Scientist: The target is a DUF3106 domain-containing protein from Gammaproteobacteria.

Target sequence: MKFFGLLLFFIAYTTQVFANDCLYQRFETYANLQVEWQKDFTELIVSKFPELSDVAERNKKQQLALIRQRFVAFSIYLKTSPEKIQRQKAINQWVDLSPEVKEDLSLKYPEFKNALEKVNSFKAMPSHKDGEKLREILRTEIVPSHEFTGRLETFNSNVETLNDGSCR

Starting minibinder: DEELLEELKELFDFAEEYLDKYKDPSEFDQEDIGIFAEIVKKFAKKFGIELSKKEFYLYVEMVKMIFSVFLFFKN

A model of the two together, with the target as the first chain:
Amino acid sequence: MKFFGLLLFFIAYTTQVFANDCLYQRFETYANLQVEWQKDFTELIVSKFPELSDVAERNKKQQLALIRQRFVAFSIYLKTSPEKIQRQKAINQWVDLSPEVKEDLSLKYPEFKNALEKVNSFKAMPSHKDGEKLREILRTEIVPSHEFTGRLETFNSNVETLNDGSCR
Amino acid sequence: DEELLEELKELFDFAEEYLDKYKDPSEFDQEDIGIFAEIVKKFAKKFGIELSKKEFYLYVEMVKMIFSVFLFFKN
């Protein structure tokens, strides 16, 4: 009886550890898909408009900082407050980053403060001289193209496979 | 798909009009995904479009991309 009860406790404990590993791997995969999308998007812009490489790279770096900030917040919640991960929603909604949440995490966790400061450094930069040109070519050349829509659909389909899985 | 291209052009224009309401990029928090979802819902309502779950998330990612470029490079 005691041996069998101890075995059931061990099985239940290891199941929770594997569930947290599953959530971590799934959210890490999501973060990696977002990074690859930003690389693909930037490469598409630069391949067609090499004169825009500087502004396109700045946008990529800013988006990578945002992706990392959310991953850091996820990692903190997974360890400290897993009930704050909104697991029943689509993966892009698992982590709430309202101003109140960002303030709280920044005060408590140096690693989140550092990630937030990186994001804020991009917000503090002056407007890029090529920003309006990038805006115009996105409207007229990139978005209304099969190359862009095909890549966006591929990214979205890969993310949807993460929403279909279960960590229980 | 030609219909998807035309809808994405319309979504782009709709999102641009929405963006023009904001003078300060800090008023729009890219970290708050709910804002982009609301924009897509308003777009669908305006044009009488029913979006599947997959289409809805595609359009949210499109709006996020538009905002990333316009809010941080707007003069």

Colleague: Every structure and effect described here is computed rather than measured.

Scientist: Imagine the binder with only Y57R changed. How does its affinity compare?

Colleague: Predicted affinity is higher, so this becomes the working design. Tyr57, in binder helix 3, rests against target Ala90. Arg57 instead forms a salt bridge with target Glu160, and that charge pairing probably explains the gain.

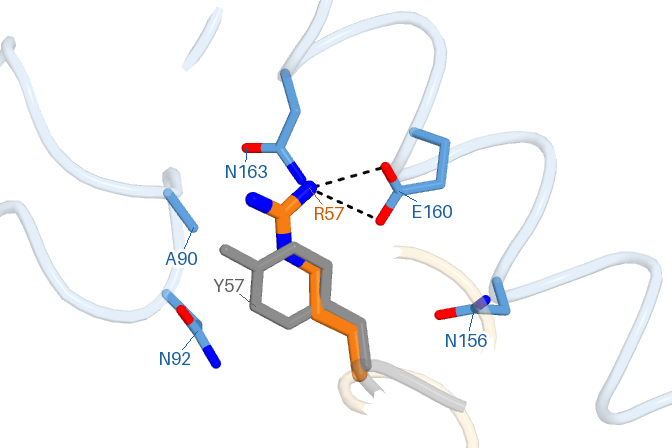
Y57R near target Ala90 and Glu160, with the old side chain gray, the new one orange and target residues blue. Only one of the repeated predictions is pictured each time, with dashes for its possible hydrogen bonds; only those that persist from model to model count as bonds in the text.

Scientist: Does F12W+E16D improve on the working design?

Colleague: No, predicted binding declines, so neither is kept. In binder helix 1, Phe12 contacts target Leu138, Arg139 and Val143, whereas Trp12 loses Leu138. Binder Glu16 forms salt bridges with target Arg135 and Arg139, but the shorter Asp16 reaches only Arg135. Either loss could matter.

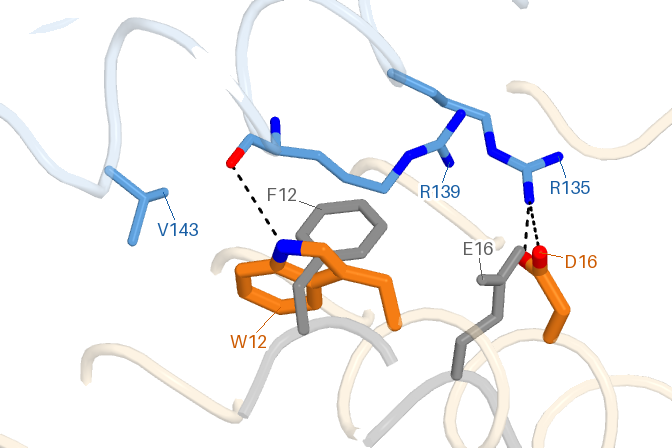
F12W+E16D by target Arg135, Arg139 and Val143, with the old binder laid onto the new pose.

Scientist: Would D1N make a stronger or weaker binder?

Colleague: Neither, by prediction, and it is left out. The binder's terminal Asp1 only grazes target His146, and Asn1 only grazes target Glu153, so little seems to depend on this charge.

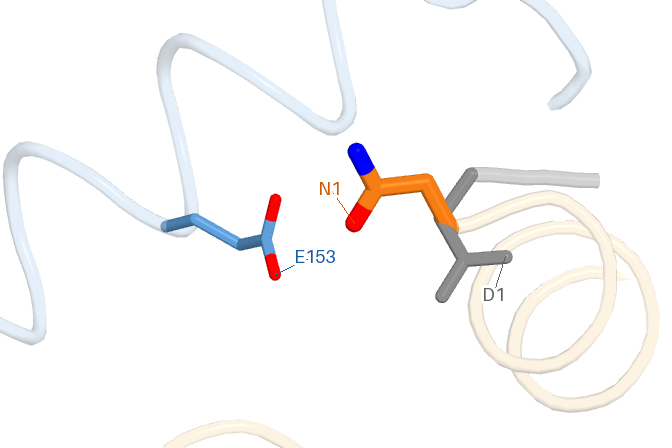
D1N beside target Glu153.

Scientist: Where does the F28Y+K64T+F72H mutant land relative to the working design?

Colleague: Far below it in predicted binding, so it is dropped. Binder positions 28, in a loop, and 64, in helix 3, lose faint target contacts. Binder His72 stays against target Gln62, as Phe72 does, and adds a hydrogen bond. Elsewhere, contacts with target Pro144, Glu153 and Asn156 are lost while others form. None of this clearly explains so large a fall or singles out one mutation.

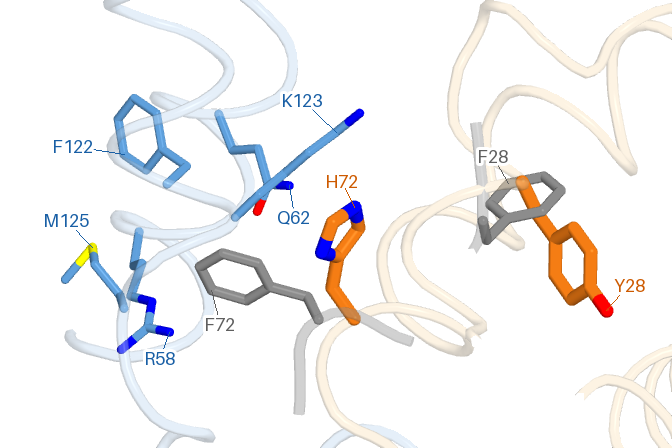
F72H and F28Y with target Arg58, Gln62 and Lys123.

Scientist: Suppose the only change is F72L. What happens to affinity?

Colleague: It is predicted to rise, and F72L is carried forward. Near the end of binder helix 3, Leu72 trades target Gln62 for Val55, Arg58 and Asn59, and its backbone hydrogen-bonds to that of target His128. Binder Phe73 gives up Val55 and Arg58 and picks up target Glu132. The smaller, branched side chain may fit this patch better than a ring.

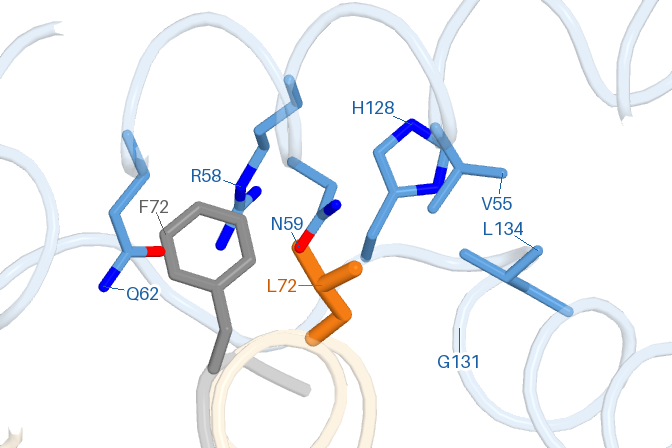
F72L among target Val55, Arg58, Asn59, Gln62 and His128.

Scientist: Is binding improved with E2R+D13L+M62F?

Colleague: Yes, modelled binding improves, and all three join the working design. In binder helix 3, Phe62 keeps methionine's contacts with target Val143 and Phe148 and adds Leu152. Meanwhile, binder Arg2 loses a hydrogen bond to target His146, and binder Leu13 loses a salt bridge to target Arg139. Fuller hydrophobic packing may outweigh those losses, though the mutations' effects cannot be separated.

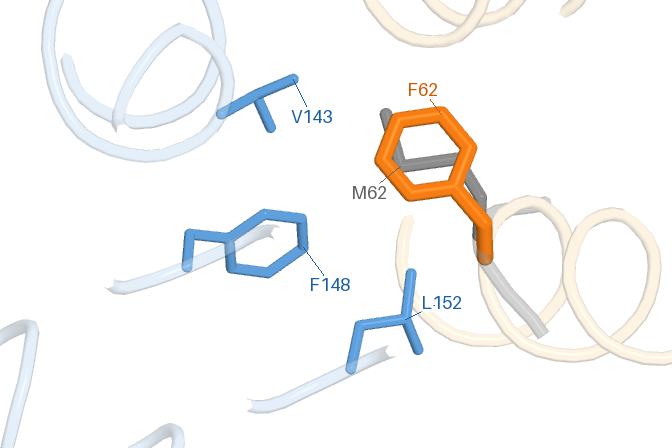
M62F against target Val143, Phe148 and Leu152.

Scientist: Would you call A37Q+F73S stronger or weaker?

Colleague: Stronger, as predicted, and both are kept. In binder helix 2, Gln37 brushes target Gln93, where alanine has no lasting contact. Binder Ser73 lies against target Gly131, Glu132 and Arg135, as Phe73 does, but exchanges a backbone hydrogen bond to target Ser127 for a hydrogen bond to Arg135. A small polar residue plausibly suits this charged patch, although either mutation could be responsible.

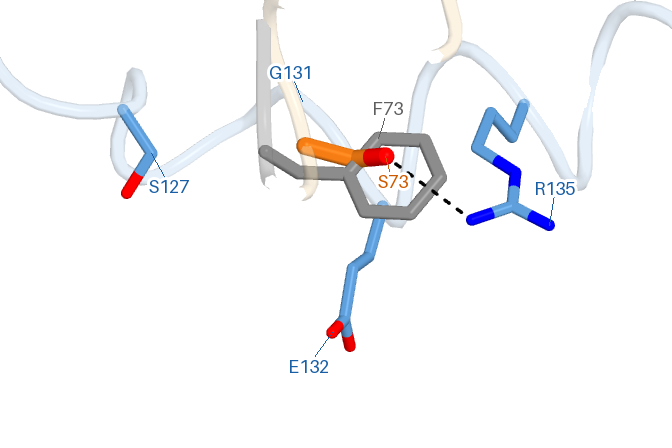
F73S with target Ser127, Gly131, Glu132 and Arg135.

Scientist: Where does L13D+K64R stand against the working design?

Colleague: On par in predicted binding, so neither is adopted. Binder Asp13 only skims target Arg139, which Leu13 leans on, and binder Glu16 loses its salt bridge to that arginine. Binder Arg64, like lysine, hardly reaches target Gln34. Both mutated positions appear peripheral.

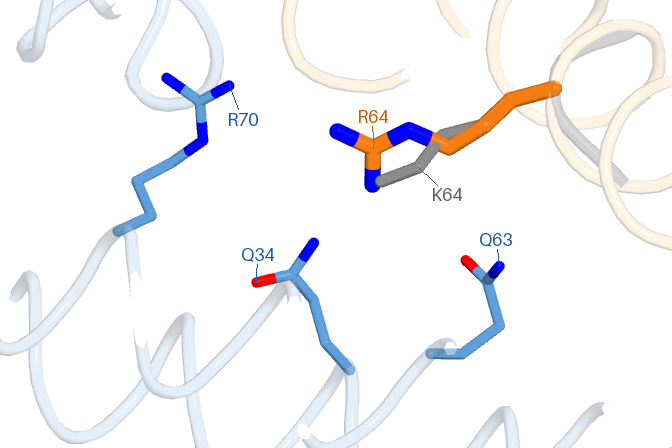
K64R near target Gln34, Gln63 and Arg70.

Scientist: Picture a mutant differing only by F12M. How does its affinity compare?

Colleague: Expected affinity is roughly unchanged, and the binder keeps Phe12. Methionine covers the same target residues, Leu138, Arg139 and Val143, suggesting that a flexible hydrophobic chain can stand in for the ring.

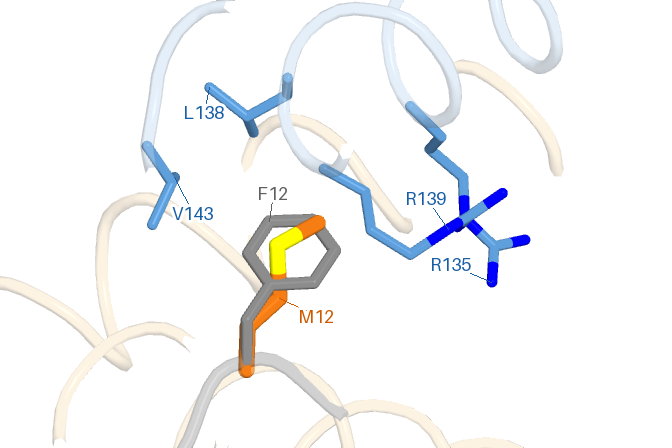
F12M against target Leu138, Arg139 and Val143.

Scientist: Does F12H+E16V+K21S bind better than the working design?

Colleague: No, predicted binding falls sharply, and the mutant is discarded. In binder helix 1, His12 loses target Val143, and uncharged Val16 forfeits the salt bridges to target Arg135 and Arg139. Position 21 has no stable target contact either way. Farther off, binder Glu31 switches its salt bridge from target Lys102 to Arg70. Lost charge pairing is a plausible cause, but it is not isolated.

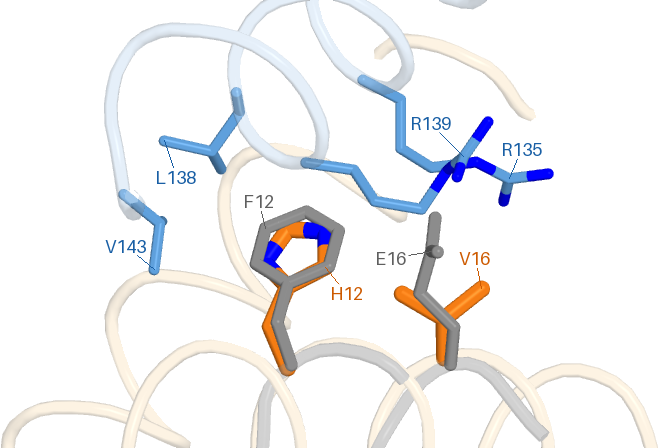
F12H and E16V with target Arg135, Leu138, Arg139 and Val143.

Scientist: With E31D+K64R+F70Y, is the binder stronger or weaker?

Colleague: Neither; it is predicted to be comparable, and the working design stands. In the binder's loop, Asp31 keeps glutamate's links to target Gln69, Leu97 and Lys102. It loses target Leu66 and Lys123 but gains a salt bridge to Arg70, which may compensate. Binder Arg64 remains marginal, and binder Tyr70 rests on target Arg135 as Phe70 does.

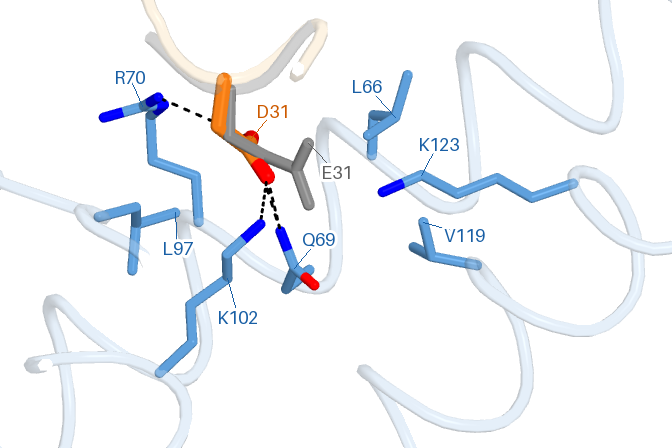
E31D among target Leu66, Gln69, Arg70, Leu97, Lys102 and Lys123.

Scientist: Where does F70Y alone land?

Colleague: Level with the working design in computed binding, so it is not kept. Either ring in binder helix 3 lies against target Arg135, and the added hydroxyl brings no evident benefit. Binder Glu16 and Asp20 each lose a salt bridge, suggesting that not every such pairing is essential.

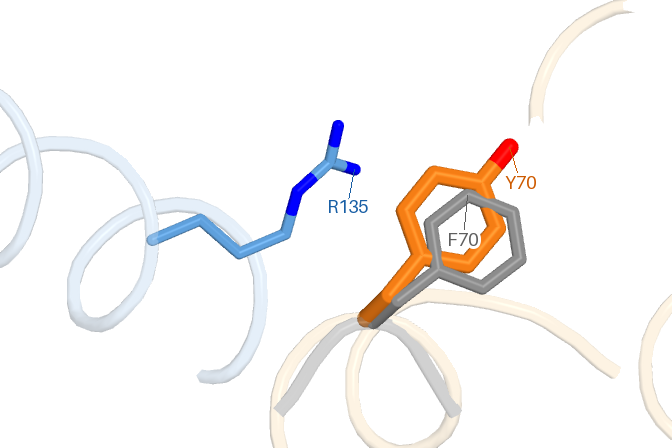
F70Y beside target Arg135.

Scientist: Imagine L13D+K54W+K64R. How does affinity compare?

Colleague: Predicted affinity is far lower, so these are set aside. Lys54, in binder helix 3, forms a salt bridge with target Asp164, contacts Glu160 and makes a backbone hydrogen bond to Asn156. Trp54 offers only a backbone hydrogen bond to Glu160. Binder Asp13 loses contact, and binder Arg64 approaches the like-charged target Arg70. Since L13D+K64R changes little by itself, adding K54W seems responsible, probably by putting a bulky neutral ring beside an acidic patch.

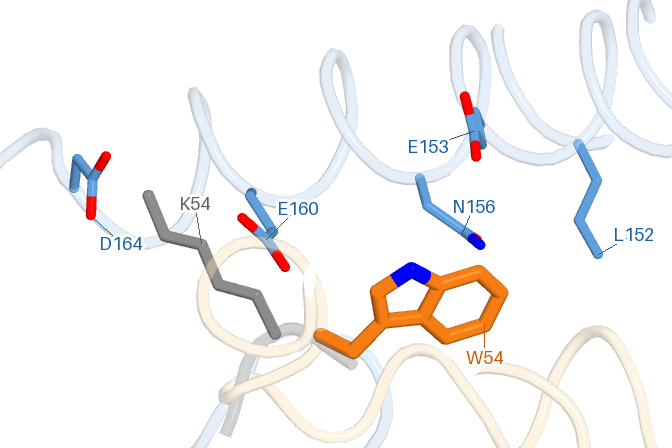
K54W near target Asn156, Glu160 and Asp164.

Scientist: Does F12H by itself improve binding?

Colleague: No, predicted binding is on a par, and Phe12 stays. Binder His12 retains target Leu138, Arg139 and Val143. The earlier collapse with F12H+E16V+K21S therefore points toward E16V or the combination, since position 21 lies off the interface.

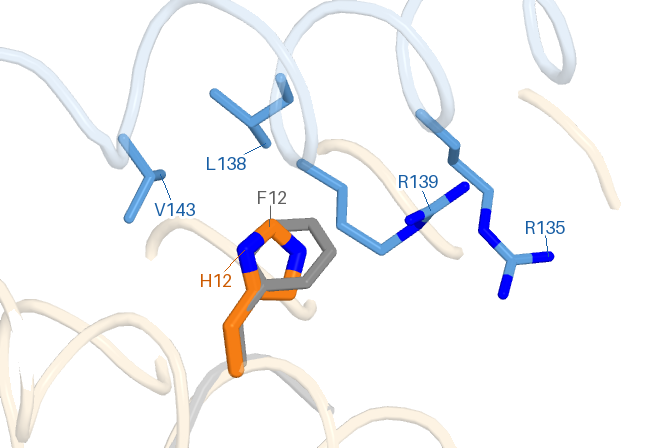
F12H against target Leu138, Arg139 and Val143.

Scientist: Would L5I+F12H be stronger or weaker?

Colleague: Neither, in the prediction, so the working design is unchanged. In binder helix 1, Ile5 keeps leucine's contacts with target Pro144, His146 and Thr149 but loses Ser145. Binder His12 loses target Val143, while binder Met65 gains target Leu138. Apparently enough packing survives.

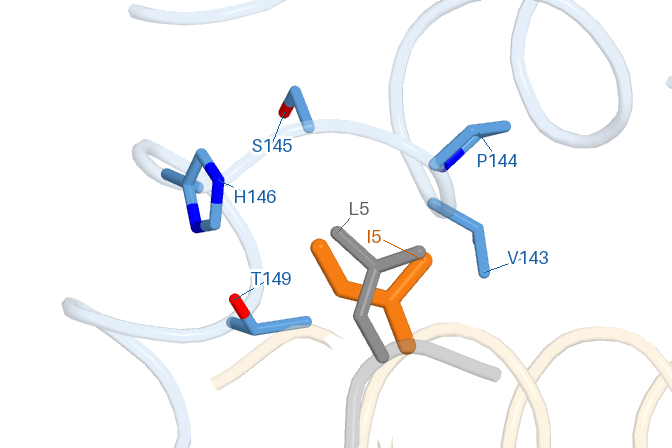
L5I with target Pro144, Ser145, His146 and Thr149.

Scientist: Which design is best overall?

Colleague: The one carrying E2R+D13L+A37Q+Y57R+M62F+F72L+F73S. It is predicted to bind far better than the starting binder, with a confidently modelled interface.

Final sequence: DRELLEELKELFLFAEEYLDKYKDPSEFDQEDIGIFQEIVKKFAKKFGIELSKKEFRLYVEFVKMIFSVFLLSKN

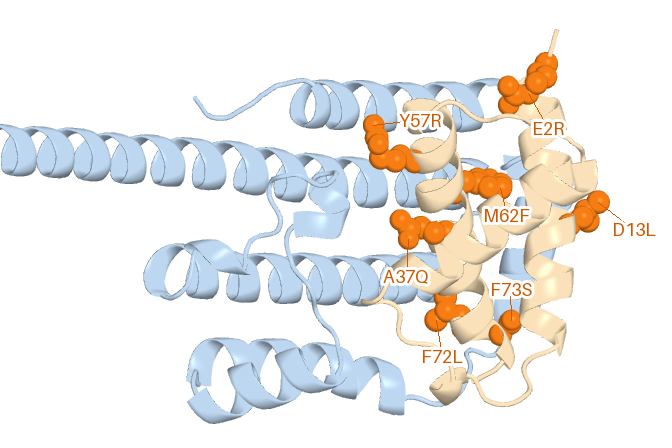
The final complex, with the target pale blue, the binder pale orange and side chains that differ from the start as orange spheres.

Scientist: What does this target want from a binder?

Colleague: The predictions favor hydrophobic side chains along binder helix 3: Phe62 against target Val143, Phe148 and Leu152, and Leu72 against target Val55, Arg58 and Asn59. Binder Leu58, Met65 and Val69 add packing, though they are never varied. Small, polar Ser73 on the binder appears to suit target Arg135.

They also favor complementary charges. Binder Lys54 and Arg57 face target Asp164 and Glu160, binder Glu16 faces target Arg135 and Arg139, and an acidic residue at binder position 31 faces target Lys102. There is latitude elsewhere in the binder: position 12 accepts phenylalanine, methionine or histidine, position 5 leucine or isoleucine, and position 70 phenylalanine or tyrosine.

The predictions argue against tryptophan at binder position 54, against shortening or neutralizing binder Glu16, and against F28Y+K64T+F72H, although each warning rests on mutants carrying several mutations.